Designing a minibinder against an archaeal HTH arsR-type domain-containing protein

Target sequence: MNGQVEDVNTKRAYMYDVEAVKVFSLMYNLFGPSIEMKVIRALCVKGSCSLRGLAKSVDIHHTNLAKYIARMSELGIIEWEQVGRTKVIRISSEYAFLKRLFTR

Starting binder: MKKMSMKEEKKRLKKFAKLATKLLDTPVDSGEFKEIVEELKKVVKGSKELQFLFAMLIFRIAEENQ

Predicted complex (target, then binder):
């Protein structure tokens, strides 16, 4: 009895935080997440992507996107990878948890 | 006033990633889970993007434990 009541109260407090977060997430998605977040989501879903392919996915010109990619690469979130003659962008292994958030 | 350098931001992101990864593998009814959540609250303070990622993290964990 007491353990179940404490479990329920713990879950309720936990879910309260989640509910506030759901509202924030919905508003953010409705009004557009940052370019960085769009990039992260796209890479998590696709695994890797060329600069031009990613630019189409996040709906900005590739020359503009290149500035974001350079900064995010410097931060270590993403990295360039040479696959044959093609350079692609992927989520860095240190940030693999992001794939667990955006995919199953 | 509070401008973070690239080095400081990188360190903050690494701390977030380490804590988030650990949280995903920690039982929700443990004392360790609560401790990690409290540390994450400190790490994300002042960053809209990290607060959003923290929110997604908690939401995902709640879904997995329904």
């Amino acid at each position: 009895m007491n353990g179940q009541v404490e479990d329920v109260n713990t879950k309720r407090a936990y879910m309260y935080d989640v509910e506030a977060v759901k509202v924030f997430s919905l508003m953010y998605n409705l009004f557009g997440p940052s370019i960085e977040m769009k990039v992260i989501r796209a890479l998590c879903v696709k695994g890797s992507c060329s600069l031009r392919g990613l630019a189409k996915s996040v709906d900005i010109h590739h020359t503009n996107l290149a500035k974001y990619i350079a900064r995010m690469s410097e931060l270590g979130i993403i990295e360039w990878e040479q696959v044959g003659r093609t350079k692609v962008i992927r989520i860095s292994s240190e940030y693999a948890f992001l794939k667990r958030l955006f995919t199953r | 006033m509070k401008k973070m350098s690239m080095k400081e931001e990188k360190k903050r992101l690494k701390k977030f990633a380490k804590l988030a990864t650990k949280l995903l593998d920690t039982p929700v009814d443990s004392g360790e889970f609560k401790e990690i959540v409290e540390e994450l609250k400190k790490v994300v303070k002042g960053s809209k993007e990290l607060q959003f990622l923290f929110a997604m993290l908690i939401f995902r964990i709640a879904e997995e434990n329904q």

Every structure and binding outcome here is a computational prediction, and none comes from an experiment.

Round 1. A55F enlarges the binder's Ala55, a third-helix residue resting on the target's Val21. What it does, basically, is leave predicted binding as it was. The pose shifts and the new ring meets the target's Phe24 instead, apparently trading one greasy contact for another. The starting design remains the baseline.

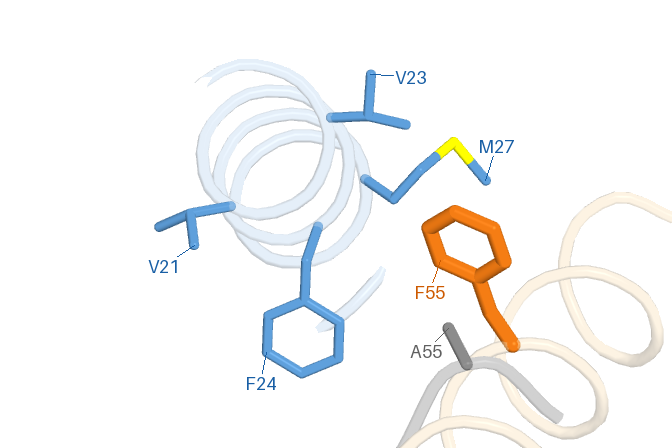
A55F near the target's Val21 and Phe24, with the old side chain gray, the new one orange and target residues blue. In every panel, a dashed line is a polar contact in that particular model; only those that persist from model to model count as bonds in the text.

Round 2. L13V+D25T alters the binder's first helix, where Leu13 nestles against the target's Leu75, Ile77 and Tyr95, and Asp25 forms a salt bridge with its Arg100. This variant may well bind far less tightly than the baseline, and the prediction cannot place it reliably. Valine has less reach and threonine has no charge, so either substitution could be responsible. Both are dropped.

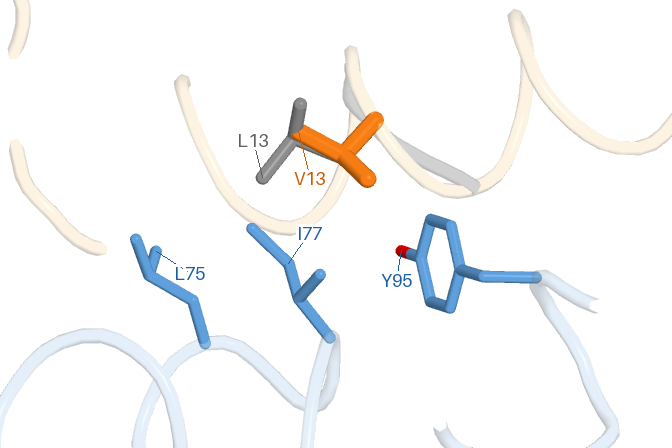
L13V laid onto the baseline pose, beside the target's Leu75, Ile77 and Tyr95.

Round 3. L24M+L53A replaces the binder's Leu24, which leans on the target's Arg100, and Leu53, which sits among its Met37, Leu98 and Phe102. The prediction classes the pair as strongly affinity-reducing, and no dependable binding arrangement emerges. Alanine plausibly leaves a hole in that hydrophobic cluster, though methionine may share the blame. The baseline stands.

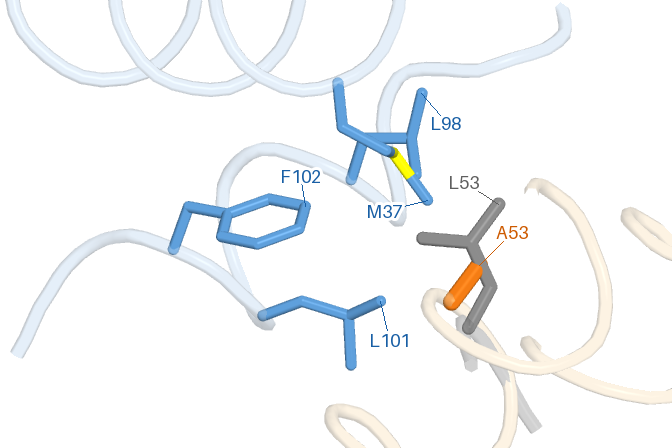
L53A with the target's Met37, Leu98, Leu101 and Phe102.

Round 4. A55Y+L57A changes two residues of the binder's third helix, which touch the target's Val21 and Leu101 respectively. The predicted outcome is a gain of affinity, making this the new baseline. Tyr55 only grazes the target's Ala20, and Ala57 its Leu101. Elsewhere, the binder's Leu24 picks up the target's Phe97, Leu101 and Arg100 backbone, while the binder's Arg60 no longer crowds the target's like-charged Arg104. The benefit may therefore be indirect, and neither substitution can claim it alone.

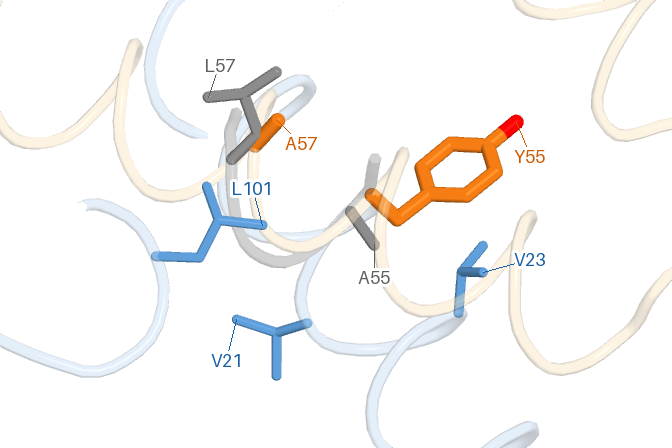
A55Y+L57A with the target's Val21, Val23 and Leu101.

Round 5. F16R+F52I removes two binder rings: Phe16 lies against the target's Phe97, and Phe52 against its Tyr28, Met37 and Phe102. The effect is to cut predicted binding sharply, leaving no trustworthy pose. A charge beside a hydrophobic patch could be costly, as could a branched side chain in place of a broad ring. Neither is kept.

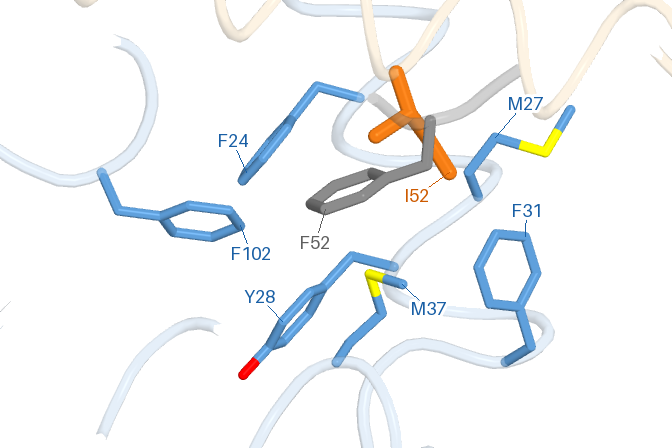
F52I laid onto the baseline pose, near the target's Tyr28, Met37 and Phe102.

Round 6. L13A+F52Y shortens the binder's Leu13, which touches the target's Leu75, Ile77 and Tyr95, and adds a hydroxyl to the binder's Phe52, beside the target's Tyr28, Met37 and Phe102. The variant is expected to bind less tightly and is set aside. In a shifted pose, Ala13 retains only Tyr95, while Tyr52 exchanges the target's Phe102 for Phe24. The binder's Glu9 also loses its salt bridge to the target's Arg71. A loosened first helix is a plausible cause, although the substitutions are not tested apart.

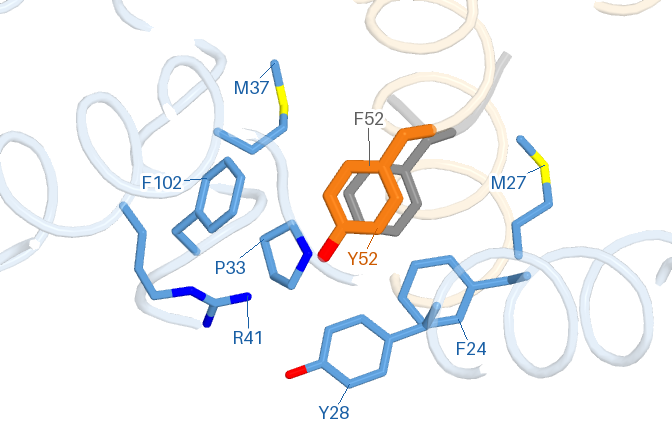
F52Y among the target's Phe24, Tyr28, Met37, Arg41 and Phe102.

Round 7. R60L+Q66A swaps the binder's Arg60, which hydrogen-bonds to the target's backbone at Arg100 and Leu101, and its terminal Gln66, which has no lasting contact. The pair is classed as affinity-reducing in the prediction, so the baseline holds. Leu60 rests on the target's Leu101 and Arg104, and Ala66 brushes its Arg12. Leucine's side chain cannot donate hydrogen bonds to backbone carbonyls, which probably matters more than the change at the tail.

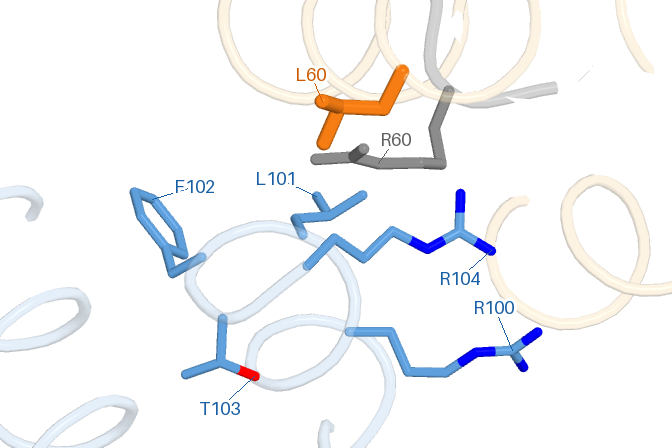
R60L beside the target's Arg100 through Arg104.

Round 8. E49D trims a carbon from the binder's Glu49, a third-helix residue that touches the target's Met37 and sits near its negatively charged Glu36. The predicted result is higher affinity, and Asp49 joins the baseline. It keeps both neighbors and adds a hydrogen bond to the target's Ser34. Farther along, the binder's Glu63 forms a salt bridge with the target's Arg104, though the binder's Arg60 is again close to that positive charge. The shorter acid may simply seat this helix better.

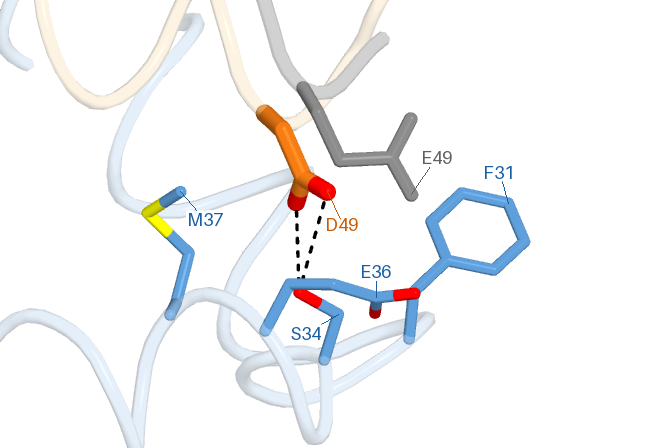
E49D with the target's Ser34, Glu36 and Met37.

Round 9. E9R+Y55S reverses the charge of the binder's Glu9, which pairs with the target's Arg71 and touches Leu75, and shrinks the binder's Tyr55, now skimming the target's Phe24. Together they leave modelled binding about where it was, and the baseline is retained. Arg9 has only a glancing contact with Leu75, while Ser55 meets the target's Val21. Unless the effects cancel, neither the salt bridge nor the large ring seems essential.

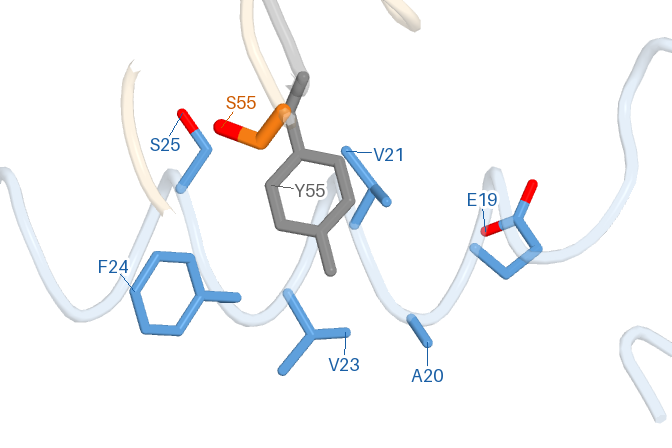
Y55S near the target's Val21 and Phe24.

Round 10. Y55F takes the hydroxyl off the binder's Tyr55, which lies just within reach of the target's Phe24. Taken alone, this variant is predicted to bind about as tightly as the baseline. Phe55 settles on the target's Val21 and Phe24, and the binder's Gln51 also reaches Phe24. The added contact brings no evident benefit, so tyrosine stays.

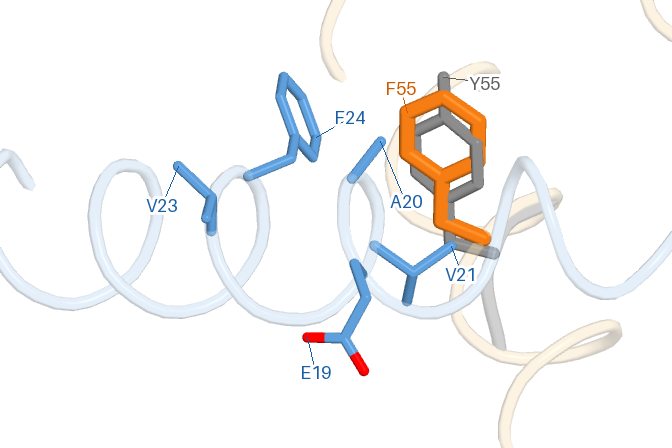
Y55F beside the target's Val21, Val23 and Phe24.

Round 11. L24I+R60S changes the binder's Leu24, lying on the target's Phe97, Arg100 and Leu101, and the binder's Arg60, which bonds to the Leu101 backbone and leans on the target's Arg104. The computed classification is strongly affinity-reducing, and the pair is discarded. Ile24 loses Leu101, Ser60 hardly reaches it, and the salt bridge from the binder's Glu63 disappears. Both substitutions loosen the hold on the same stretch of target, which may explain the size of the drop.

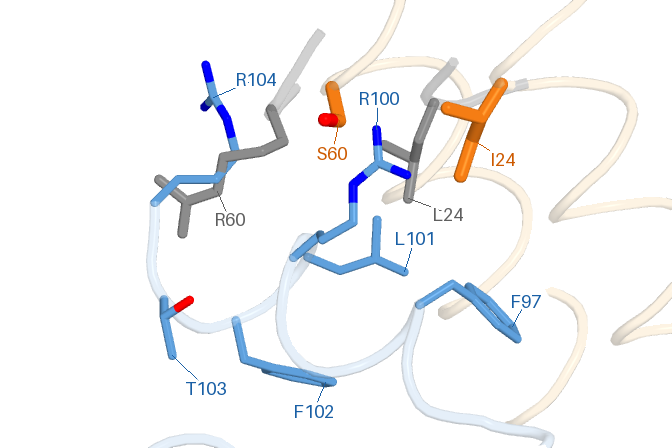
L24I+R60S with the target's Phe97, Arg100, Leu101 and Arg104.

Round 12. K41M+Y55M puts methionine in place of the binder's second-helix Lys41, which touches the target's Tyr16, and of Tyr55, at the fringe of the target's Phe24. The predicted outcome is no real change in affinity, and the baseline carries on. Met41 makes no persistent contact, while Met55 lies against the target's Val21. Position 55 again looks permissive.

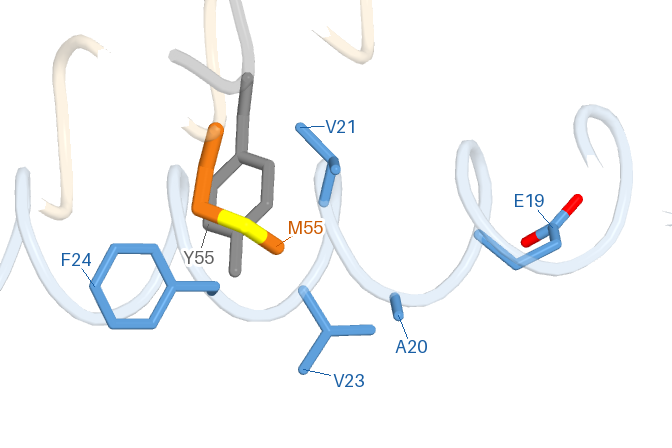
Y55M near the target's Val21 and Phe24.

Round 13. F16H+A17P alters neighbors in the binder's first helix: Phe16 touches the target's Phe97, and Ala17 tucks against its Tyr95 and Phe97. What this does is greatly reduce predicted binding, so it goes no further. The pose moves, neither new residue keeps a stable contact, and the binder's Leu13 comes away from the target's Ile77 and Tyr95. Proline tends to break helices and is the natural suspect, but the more polar histidine may contribute.

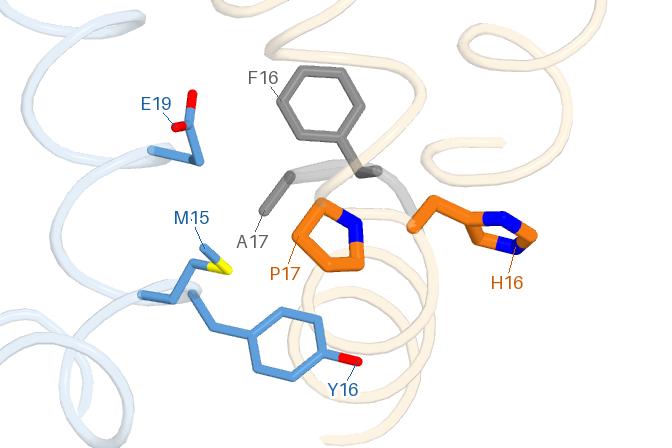
F16H+A17P with the old binder laid onto the new pose, near the target's Met15, Tyr16 and Glu19.

Round 14. D49E+F52S lengthens the binder's Asp49, which bonds to the target's Ser34, and replaces the binder's Phe52, surrounded by the target's Phe24, Tyr28, Met37 and Phe102. The variant is expected to bind less tightly than the baseline, which stays. The pose shifts, and Ser52 only skims Phe24 and Met37, probably leaving the pocket underfilled. Glu49 undoes the substitution favored in round 8, yet here it also bonds to Ser34, so that bond alone may not explain aspartate's advantage.

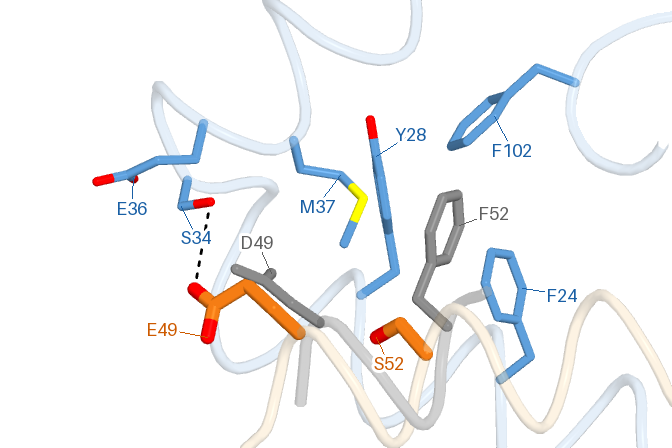
D49E+F52S with the target's Phe24, Tyr28, Ser34, Met37 and Phe102.

Round 15. K41I puts a branched hydrophobic residue where the binder's Lys41 meets the target's Tyr16. It is classed as affinity-neutral in the prediction and is not adopted. Ile41 has no lasting partner, and the salt bridge between the binder's Glu9 and the target's Arg71 lapses. In line with rounds 9 and 12, both contacts appear dispensable.

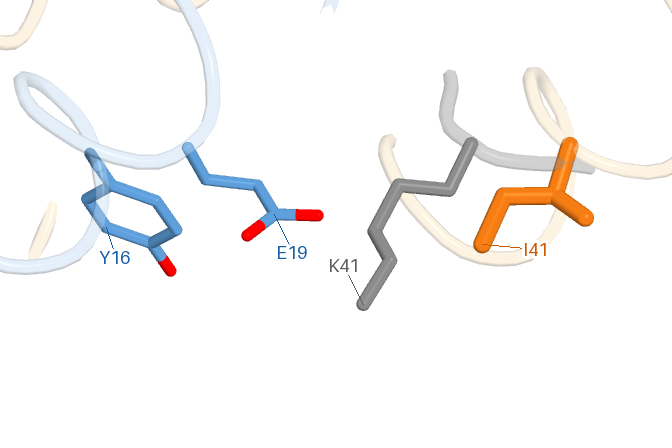
K41I near the target's Tyr16 and Glu19.

Round 16. F16L+E38S changes the binder's Phe16, on the target's Phe97, and its second-helix Glu38, which has no regular target contact. Predicted affinity is essentially unchanged, as is the baseline. Leu16 only brushes Phe97, the binder's Leu24 loses touch with that ring, and Ser38 stays clear of the target. Position 16 apparently need not be aromatic, though it may need to be hydrophobic.

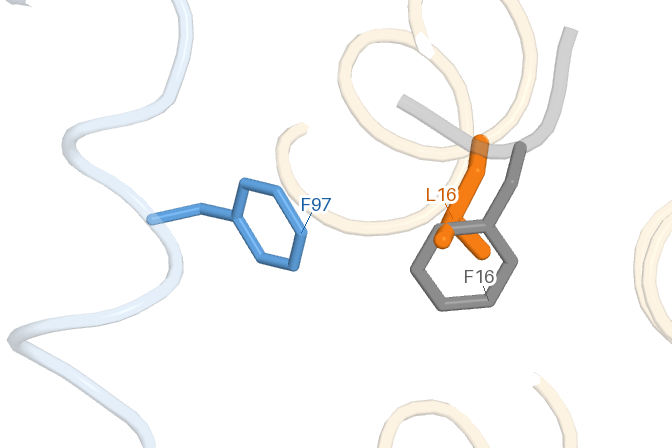
F16L beside the target's Phe97.

Round 17. E9P+M56F replaces the binder's Glu9, next to the target's Arg71 and Leu75, and its Met56, which rests on the target's Leu101 and Phe102. The pair leaves computed binding much as it was and is not carried forward. Phe56 keeps both partners and adds the target's Phe24. Pro9 scarcely meets Leu75, and the binder's Lys14 loses its backbone hydrogen bond to the target's Tyr95. Gains and losses may offset each other, or both may be small.

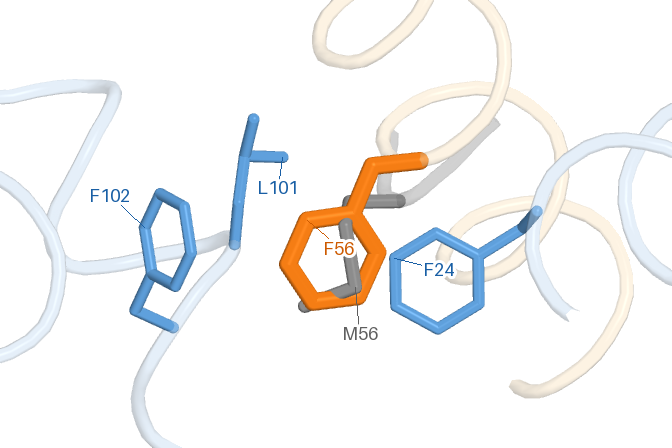
M56F with the target's Phe24, Leu101 and Phe102.

Round 18. F52Y+F59L changes two rings in the binder's third helix: Phe52, amid the target's Phe24, Tyr28, Met37 and Phe102, and Phe59, on its Val21. This variant is predicted to bind more tightly and becomes the baseline. Tyr52 trades the target's Phe24 for Ser25 and hydrogen-bonds to its Arg41, while Leu59 touches its Val21 and Lys22. The binder's Arg60 moves its backbone bond from the target's Leu101 to Thr103. The hydroxyl's polar partner could explain the gain, but Leu59 may contribute, and the same tyrosine fared worse alongside L13A in round 6.

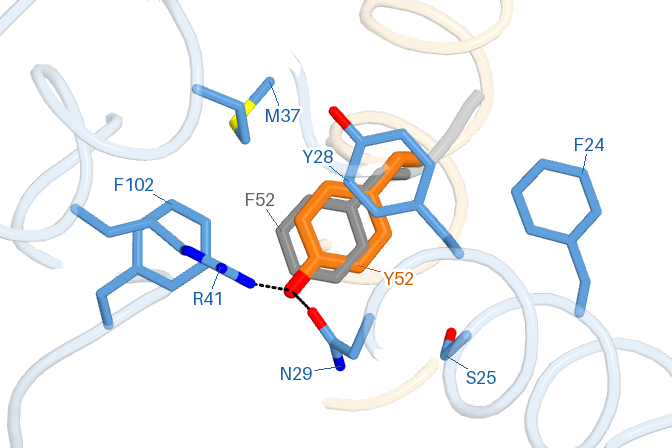
F52Y with the target's Ser25, Tyr28, Met37, Arg41 and Phe102.

The best design overall carries E49D+F52Y+A55Y+L57A+F59L. It is predicted to bind far better than the start, with a confidently modelled interface.

Final binder: MKKMSMKEEKKRLKKFAKLATKLLDTPVDSGEFKEIVEELKKVVKGSKDLQYLFYMAILRIAEENQ

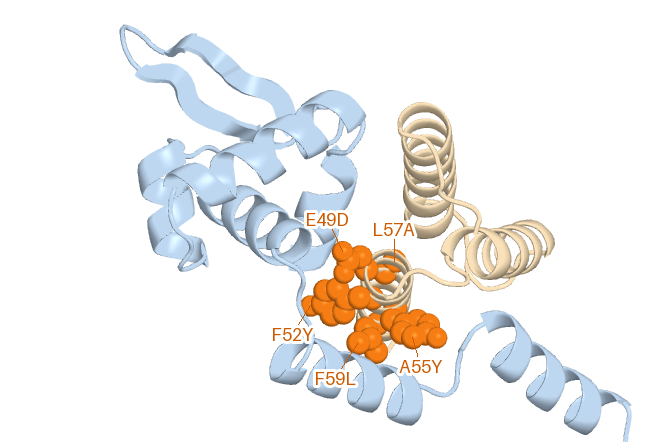
The final complex, with the target pale blue, the binder pale orange and side chains that differ from the start as orange spheres.

Against this target, the predictions favor hydrophobic packing from the binder's first and third helices, edged with polar contacts. In the first, they favor leucine at 13 against the target's Leu75 and Tyr95, a hydrophobic residue at 16 and alanine at 17 by its Phe97, and leucine at 24 across its Phe97, Arg100 and Leu101. The binder's Asp25 pairs with that arginine.

In the third helix, they favor aspartate at 49 near the target's Ser34, and an aromatic ring at 52, with tyrosine able to reach its Arg41. Large hydrophobic residues at 53 and 56 cover the target's Phe102 and its neighbors, leucine suits 59, and arginine at 60 bonds to the target's backbone. Binder positions 9, 41 and 55 look tolerant.

The predictions argue against shrinking binder positions 13, 52 or 53, replacing Arg60, or putting a polar residue at 16 or proline at 17. Each of those warnings comes from paired substitutions, so the blame on any single position remains an inference.